The site on this bacterial UPF0102 protein posed a problem of mixed chemistry: a binder had to cover hydrophobic side chains on helices and strands while accommodating acidic and basic residues among them. The starting binder was a nanobody, numbered here sequentially along its chain, as is the target. All structures were predicted, and every effect described rests on a computed assessment of the interface rather than a measurement.

Target sequence: MKKDNKVTGNRGEMLAVEYLQKKGYKIEERNFRTRFGELDIVCWDGQILVFVEVKTKIGHDFGDPEEMVDKRKLSQVKRMGEAYLQSTYKDTPCRVDVVAVVLEKNGDVERLEHYEAVY

Starting design: QVQLQESGGGLVQPGGSLRLSCAASGSISSILYMGWYRQAPGKQREQVATIFSSGKIFYADSVKGRFTISRDNAKNTVYLQMNSLKPEDTAVYYCNAFYFENRNIARRSWGQGTQVTVSS

Backbone model:
């Protein structure tokens, strides 16, 4: 588990990208560095710019979107999104989404859950 | 929503070949990828090969150069061509698909598995 965290995280983000693309989103950026940290995925849902945080969870441990990613992280993602808009697109409609990669106890991906407009 | 039917397992000598097939039915347009996992007795299930609807392919290092995954879109069938088989390839091979269950959830569906035994 511990030695597989990096590989599992990379696979989770890759699956999130494939999921979003199949859903019709257009990927703009991955792992984009800002002064507040790194944006996992920047993509378009039509004309709406979407900042996606990819998170790993086990089973049905989460009830609400805030339980998926803590409030500090969501605020950080929002700030990173605002910095991205200043450097690239002003006045573009945007939102923050979470893609939860749900694992079985053995570390295999069981499912993806997409939470739109958590911010 | 997606059902998977596997075939092609069996007993083979080391160095031999087998071709596994997995036919998908149901909500096939919702499939993000299909592929094969395997599980030897007493071991955890491990990924063998995956083909995405985009055509992107992944192989486990242990099978690269020996196994080939392919897809026949007309038949909604994925194949695993297994060459140069070794005793360590002995396992139950499971077809799987990752598909949209609904707008916001994608999940894995599994076949029942087919036994591959590589033995003298």
């Amino acid at each position: 588990m511990k030695k597989d965290n990096k590989v599992t995280g990379n696979r989770g983000e890759m699956l999130a990208v494939e999921y979003l693309q199949k859903k019709g989103y257009k990927i703009e950026e991955r792992n984009f560095r800002t002064r507040f940290g790194e944006l996992d995925i920047v993509c378009w849902d039509g004309q709406i710019l979407v900042f996606v945080e990819v998170k790993t969870k086990i089973g049905h441990d989460f009830g609400d979107p805030e339980e998926m990613v803590d409030k500090r992280k969501l605020s950080q993602v929002k700030r990173m999104g605002e910095a991205y808009l200043q450097s690239t697109y002003k006045d573009t409609p945007c939102r923050v989404d979470v893609v939860a990669v749900v694992l079985e106890k053995n570390g295999d991906v069981e499912r993806l859950e997409h939470y739109e407009a958590v911010y | 929503q997606v059902q998977l039917q596997e075939s092609g397992g069996g007993l083979v000598q080391p160095g031999g070949s087998l071709r596994l097939s997995c036919a998908a039915s149901g909500s096939i347009s919702s499939i993000l990828y299909m592929g094969w996992y395997r599980q030897a007795p007493g071991k955890q299930r491990e990924q063998v090969a995956t083909i995405f609807s985009s055509g992107k392919i992944f192989y486990a290092d242990s099978v690269k150069g020996r196994f080939t995954i392919s897809r026949d879109n007309a038949k909604n069938t994925v194949y695993l061509q297994m060459n140069s088989l070794k005793p360590e390839d002995t396992a139950v091979y499971y077809c799987n698909a990752f598909y949209f269950e609904n707008r916001n959830i994608a999940r894995r569906s599994w076949g029942q598995g087919t036994q591959v035994t590589v033995s003298s």

The first candidate, S53D in CDR2, seemed to diminish predicted affinity sharply. Ser53 had only grazed target Lys22, and with aspartate the complex could not be placed reliably. Repulsion from nearby target Glu18 may have outweighed any attraction to the lysine.

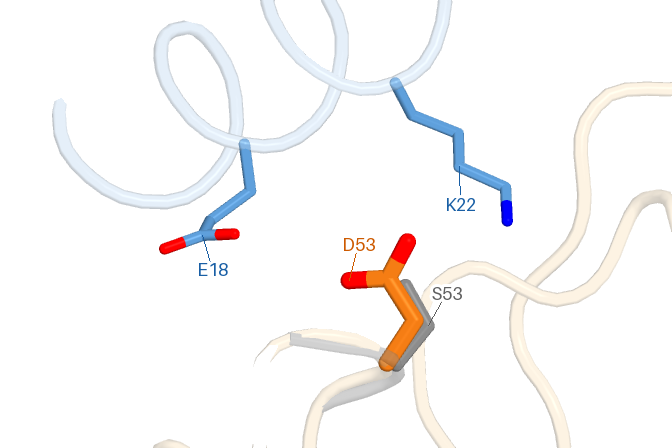
S53D laid onto the earlier pose near target Glu18 and Lys22, with the old side chain gray, the new one orange and target residues blue. In every panel, a dashed line is a polar contact in that particular model; the text follows the consensus of the predictions, so the two can differ.

Relative to the starting design, L32I in CDR1 made the predicted interaction stronger. Leucine and isoleucine both rested against target Glu18, Tyr19 and Lys22, so the contacts did not explain the gain, though the beta-branched shape may have fitted this helical surface better. This became the working design.

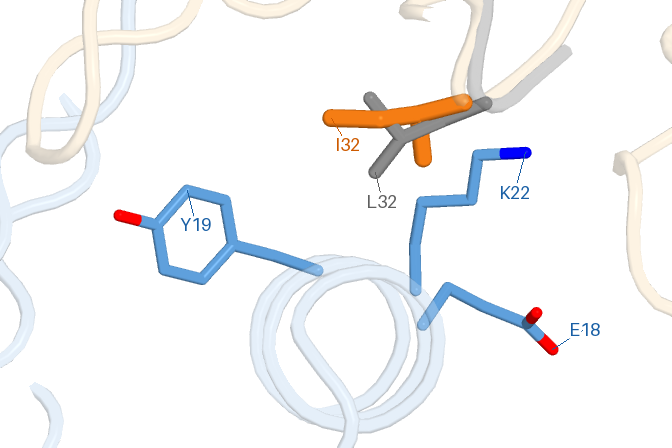
L32I beside target Glu18, Tyr19 and Lys22.

Bearing K56R in CDR2, the binder was predicted to bind with about the same strength. Lys56 had brushed target Met14 and Glu18. Arginine lay against both and formed a salt bridge with Glu18, but it also approached target Arg30, whose like charge perhaps cancelled the benefit. Lysine stayed.

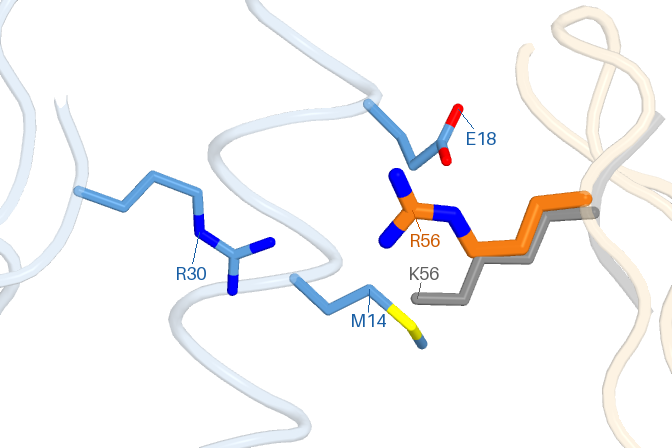
K56R with target Met14, Glu18 and Arg30.

The Y33R form, edited in CDR1, performed far worse than the working design in the prediction. Tyr33 had leaned on target Leu15, while the arginine candidate had no dependable pose. A charged group was probably a poor substitute for an aromatic ring on this hydrophobic patch.

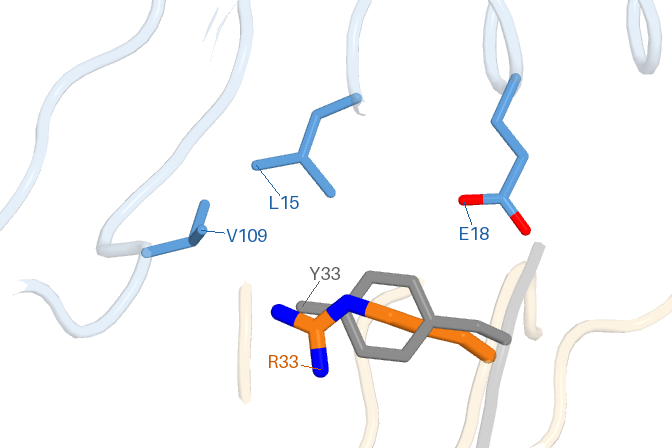
Y33R near target Leu15, Glu18 and Val109.

The model suggested that F58L in CDR2 greatly hindered recognition. Phe58 had made only glancing contact with target Arg11, yet leucine left the binding mode uncertain. So faint a contact hardly accounted for the loss, although an aliphatic side chain has little to offer a guanidinium group.

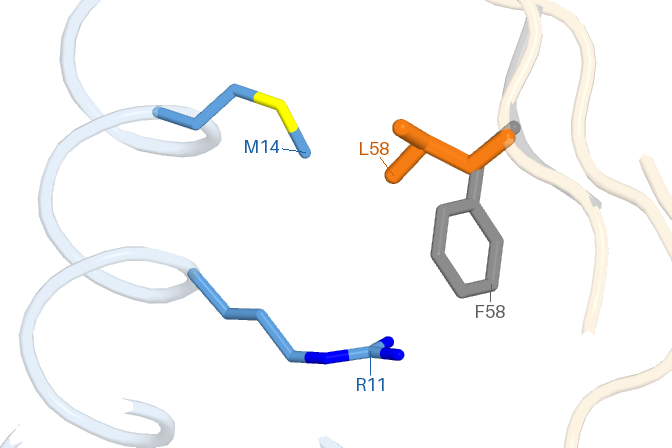
F58L laid onto the earlier pose near target Arg11 and Met14.

A106Y in CDR3 seemed to cut predicted affinity severely. Ala106 had nestled against target Tyr19 while hydrogen-bonding, backbone to backbone, with target Leu112. No convincing complex emerged with tyrosine, plausibly because a ring could not fit where the main chains ran so close.

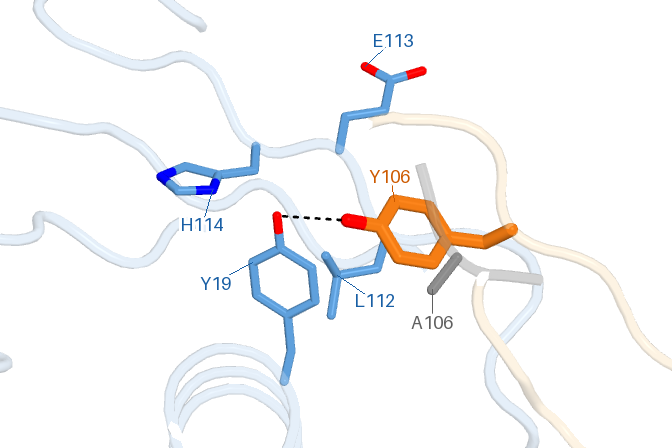
A106Y among target Tyr19, Leu112, Glu113 and His114.

Relative to the working design, F58Y made the modelled interaction neither stronger nor weaker. Tyrosine turned the marginal contact with target Arg11 into a hydrogen bond. An exposed bond like this competes with water, which may be why it brought no clear gain. The edit was not kept.

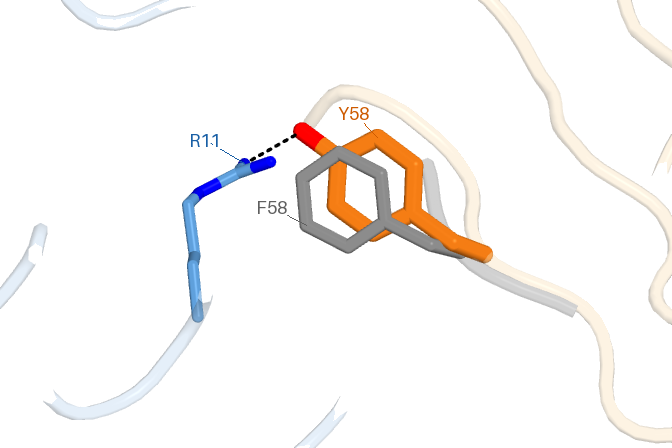
F58Y beside target Arg11.

With S30E in CDR1, the binder was expected to bind far less strongly. Ser30 had skimmed target Lys22, and glutamate might have paired with that charge, but the prediction settled on no trustworthy arrangement. The contacts left the reason unclear.

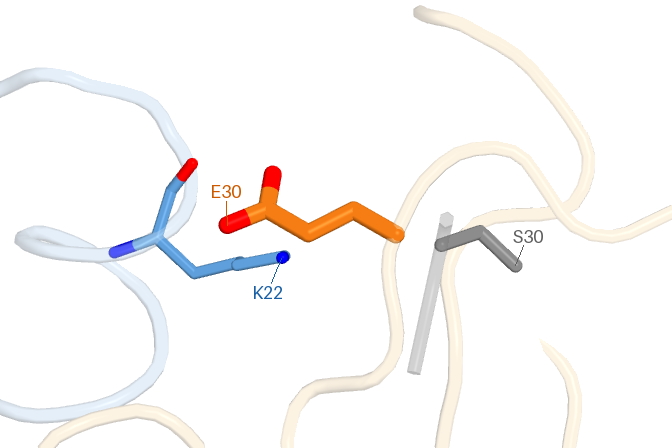
S30E laid onto the earlier pose near target Lys22.

Against the target, the F58E form was computed to perform better than the working design. Glutamate replaced the ring's light touch on target Arg11 with a salt bridge. Alongside the leucine and tyrosine results, this suggested that the arginine tolerated an aromatic neighbour but favored an opposite charge. F58E joined L32I in the working design.

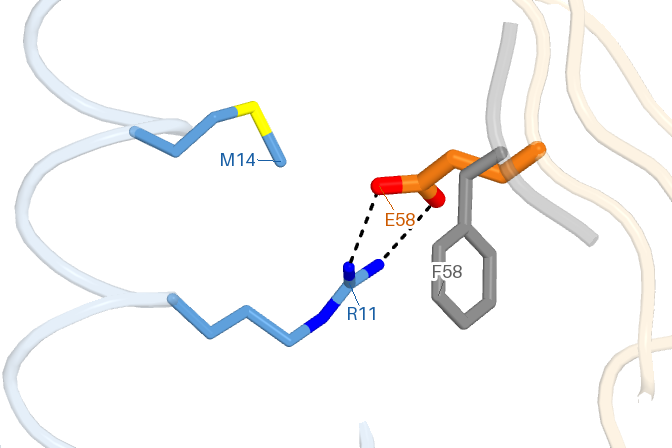
F58E with target Arg11 and Met14.

The model suggested that K56R, tried again on this background, did not appreciably affect recognition. Lysine and arginine both lay against target Met14, and this time arginine made no salt bridge. Either long side chain apparently served, and Lys56 was retained.

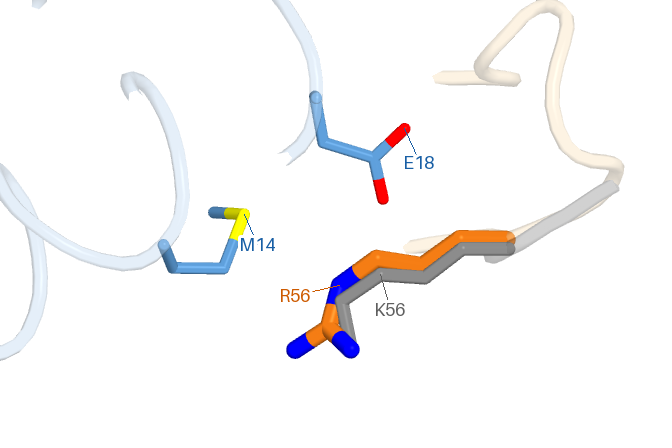
K56R on the Glu58 background, near target Met14 and Glu18.

N104K in CDR3 seemed to lower predicted affinity drastically. Asn104 had hydrogen-bonded to target Lys23 and sat against target His114, sharing a main-chain hydrogen bond with it. The lysine candidate could not be positioned with any certainty. A longer, positive side chain beside Lys23 probably suited this spot less well than a compact amide.

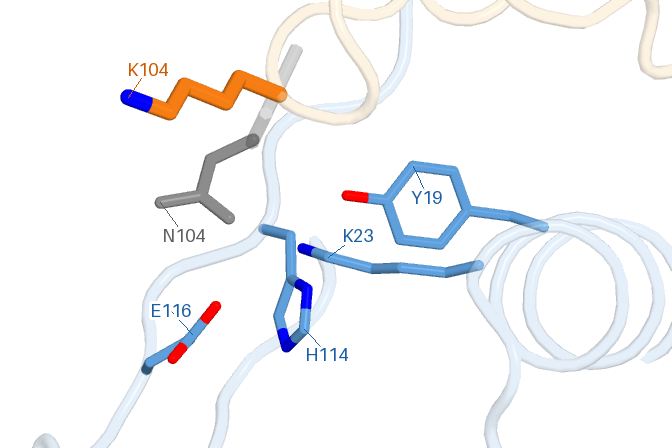
N104K laid onto the earlier pose near target Tyr19, Lys23, His114 and Glu116.

Compared with the working design, R108F in CDR3 made the predicted interaction much weaker. Arg108 had donated a hydrogen bond to the backbone of target Val109, and phenylalanine gave no reliable complex. The ring offered neither a donor nor a charge, which likely mattered between target Asp108 and Glu110.

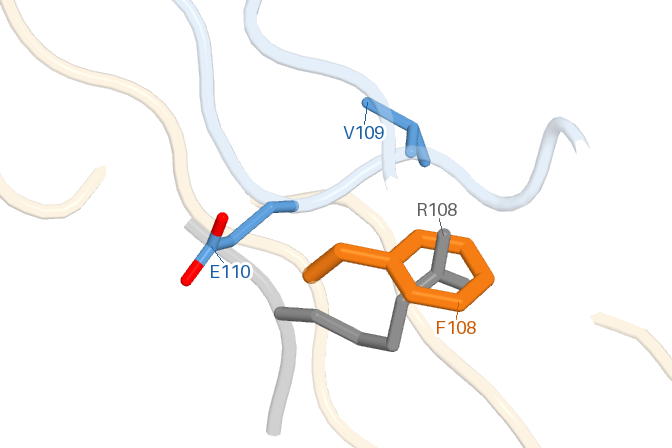
R108F beside target Val109 and Glu110.

Carrying N104W, the binder was predicted to hold the target far less strongly. Asparagine's contacts with target Lys23 and His114 again gave way to an uncertain pose. Since lysine and tryptophan differ in charge but are both larger than asparagine, limited room or loss of the amide was a plausible common cause.

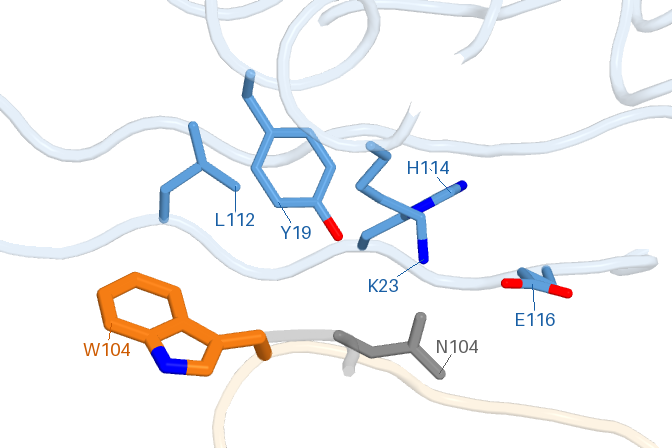
N104W among target Tyr19, Lys23, Leu112, His114 and Glu116.

The R103S form, another CDR3 edit, fared far worse than the working design in the computation. Arg103 had formed a salt bridge with target Glu116 and backbone-mediated hydrogen bonds with target Tyr19 and Lys23, lying against the latter despite their like charges. Serine kept no lasting contact. Binder Phe52 also lost target Leu15, and binder Lys56 lost target Met14, suggesting that the arginine helped seat the whole nanobody.

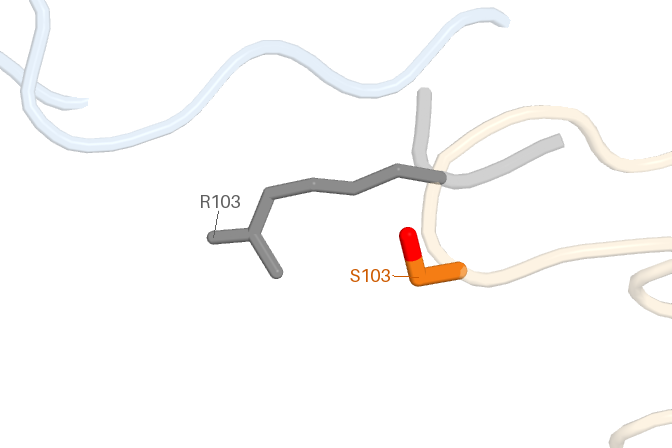
R103S with the old binder laid onto the new pose, where no target residue is close enough to be drawn.

The model suggested that S54P in CDR2 hindered recognition. Ser54 had hydrogen-bonded to target Glu18, whereas proline, which has no donor, made no persistent contact. Binder Lys56 gained a salt bridge with Glu18, but binder Phe52 slipped off target Met14 and Leu15, and the backbone-mediated bond between binder Ser29 and target Lys22 disappeared. Proline may have reshaped the loop as well as removing the hydroxyl.

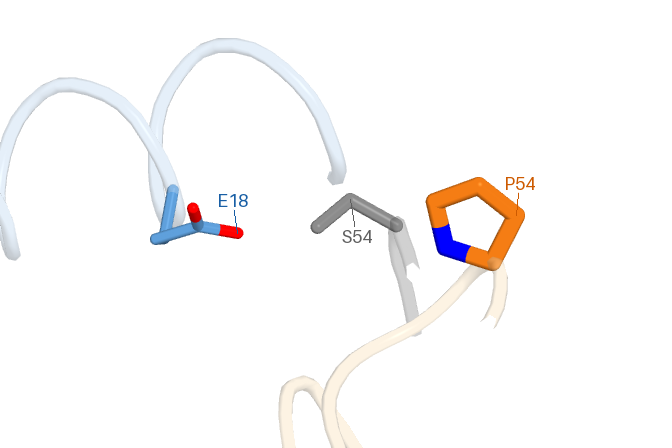
S54P beside target Glu18.

I31D in CDR1 seemed to reduce predicted affinity steeply. Ile31 had only just reached target Lys22, and the aspartate candidate lacked a credible pose. The isoleucine may have supported its own loop, but the contacts did not settle this.

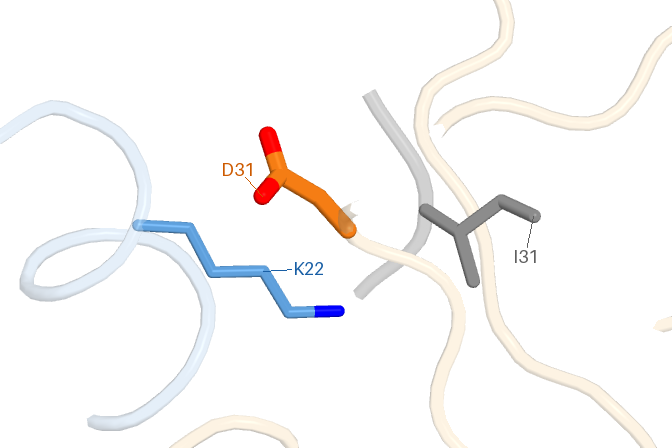
I31D near target Lys22.

Relative to the working design, R108K made the predicted interaction stronger. In place of arginine's hydrogen bond to the backbone of target Val109, lysine lay against that valine and formed a salt bridge with target Asp108. Binder Tyr33 also reached Val109 and binder Arg45 gained a backbone-mediated bond with target Asn106, while binder Phe98 lost touch with target Arg111. Together with the phenylalanine result, this suggested a preference for a flexible cation, with lysine better placed to meet the acid. The edit was kept.

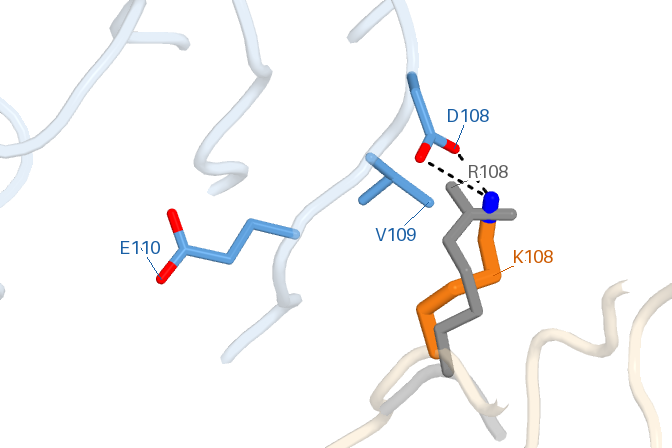
R108K with target Asp108, Val109 and Glu110.

The best design overall combined L32I, F58E and R108K. It was predicted to bind far better than the start, with a confidently modelled interface.

Final design: QVQLQESGGGLVQPGGSLRLSCAASGSISSIIYMGWYRQAPGKQREQVATIFSSGKIEYADSVKGRFTISRDNAKNTVYLQMNSLKPEDTAVYYCNAFYFENRNIARKSWGQGTQVTVSS

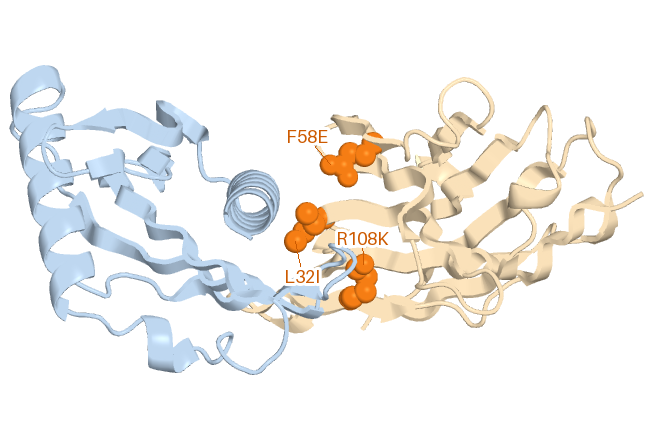
The whole final complex, with the target pale blue, the binder pale orange and side chains that differ from the start as orange spheres.

The predictions favored a hydrophobic centre with well-placed charges around it. Binder Ile32, Phe52 and Phe100 covered the target's helical face from Met14 to Lys23, while binder Tyr33 and Phe98 met target Val109, with Phe98 also reaching Leu112. CDR3 ran along the target strand at Leu112 and His114, where the predictions preferred a small Ala106 and a compact, polar Asn104. The favored charge pairs were binder Glu58 with target Arg11, binder Arg103 with target Glu116, and binder Lys108 with target Asp108. Binder Ser54 supplied a hydroxyl for target Glu18, and position 56 accepted lysine or arginine.

The predictions disfavored larger side chains at binder positions 104 and 106, arginine at 33, proline at 54, leucine at 58, serine at 103 and phenylalanine at 108. Acids at 30, 31 and 53 also fared badly despite the nearby target Lys22, so an opposite charge in the neighbourhood was not enough to recommend an edit.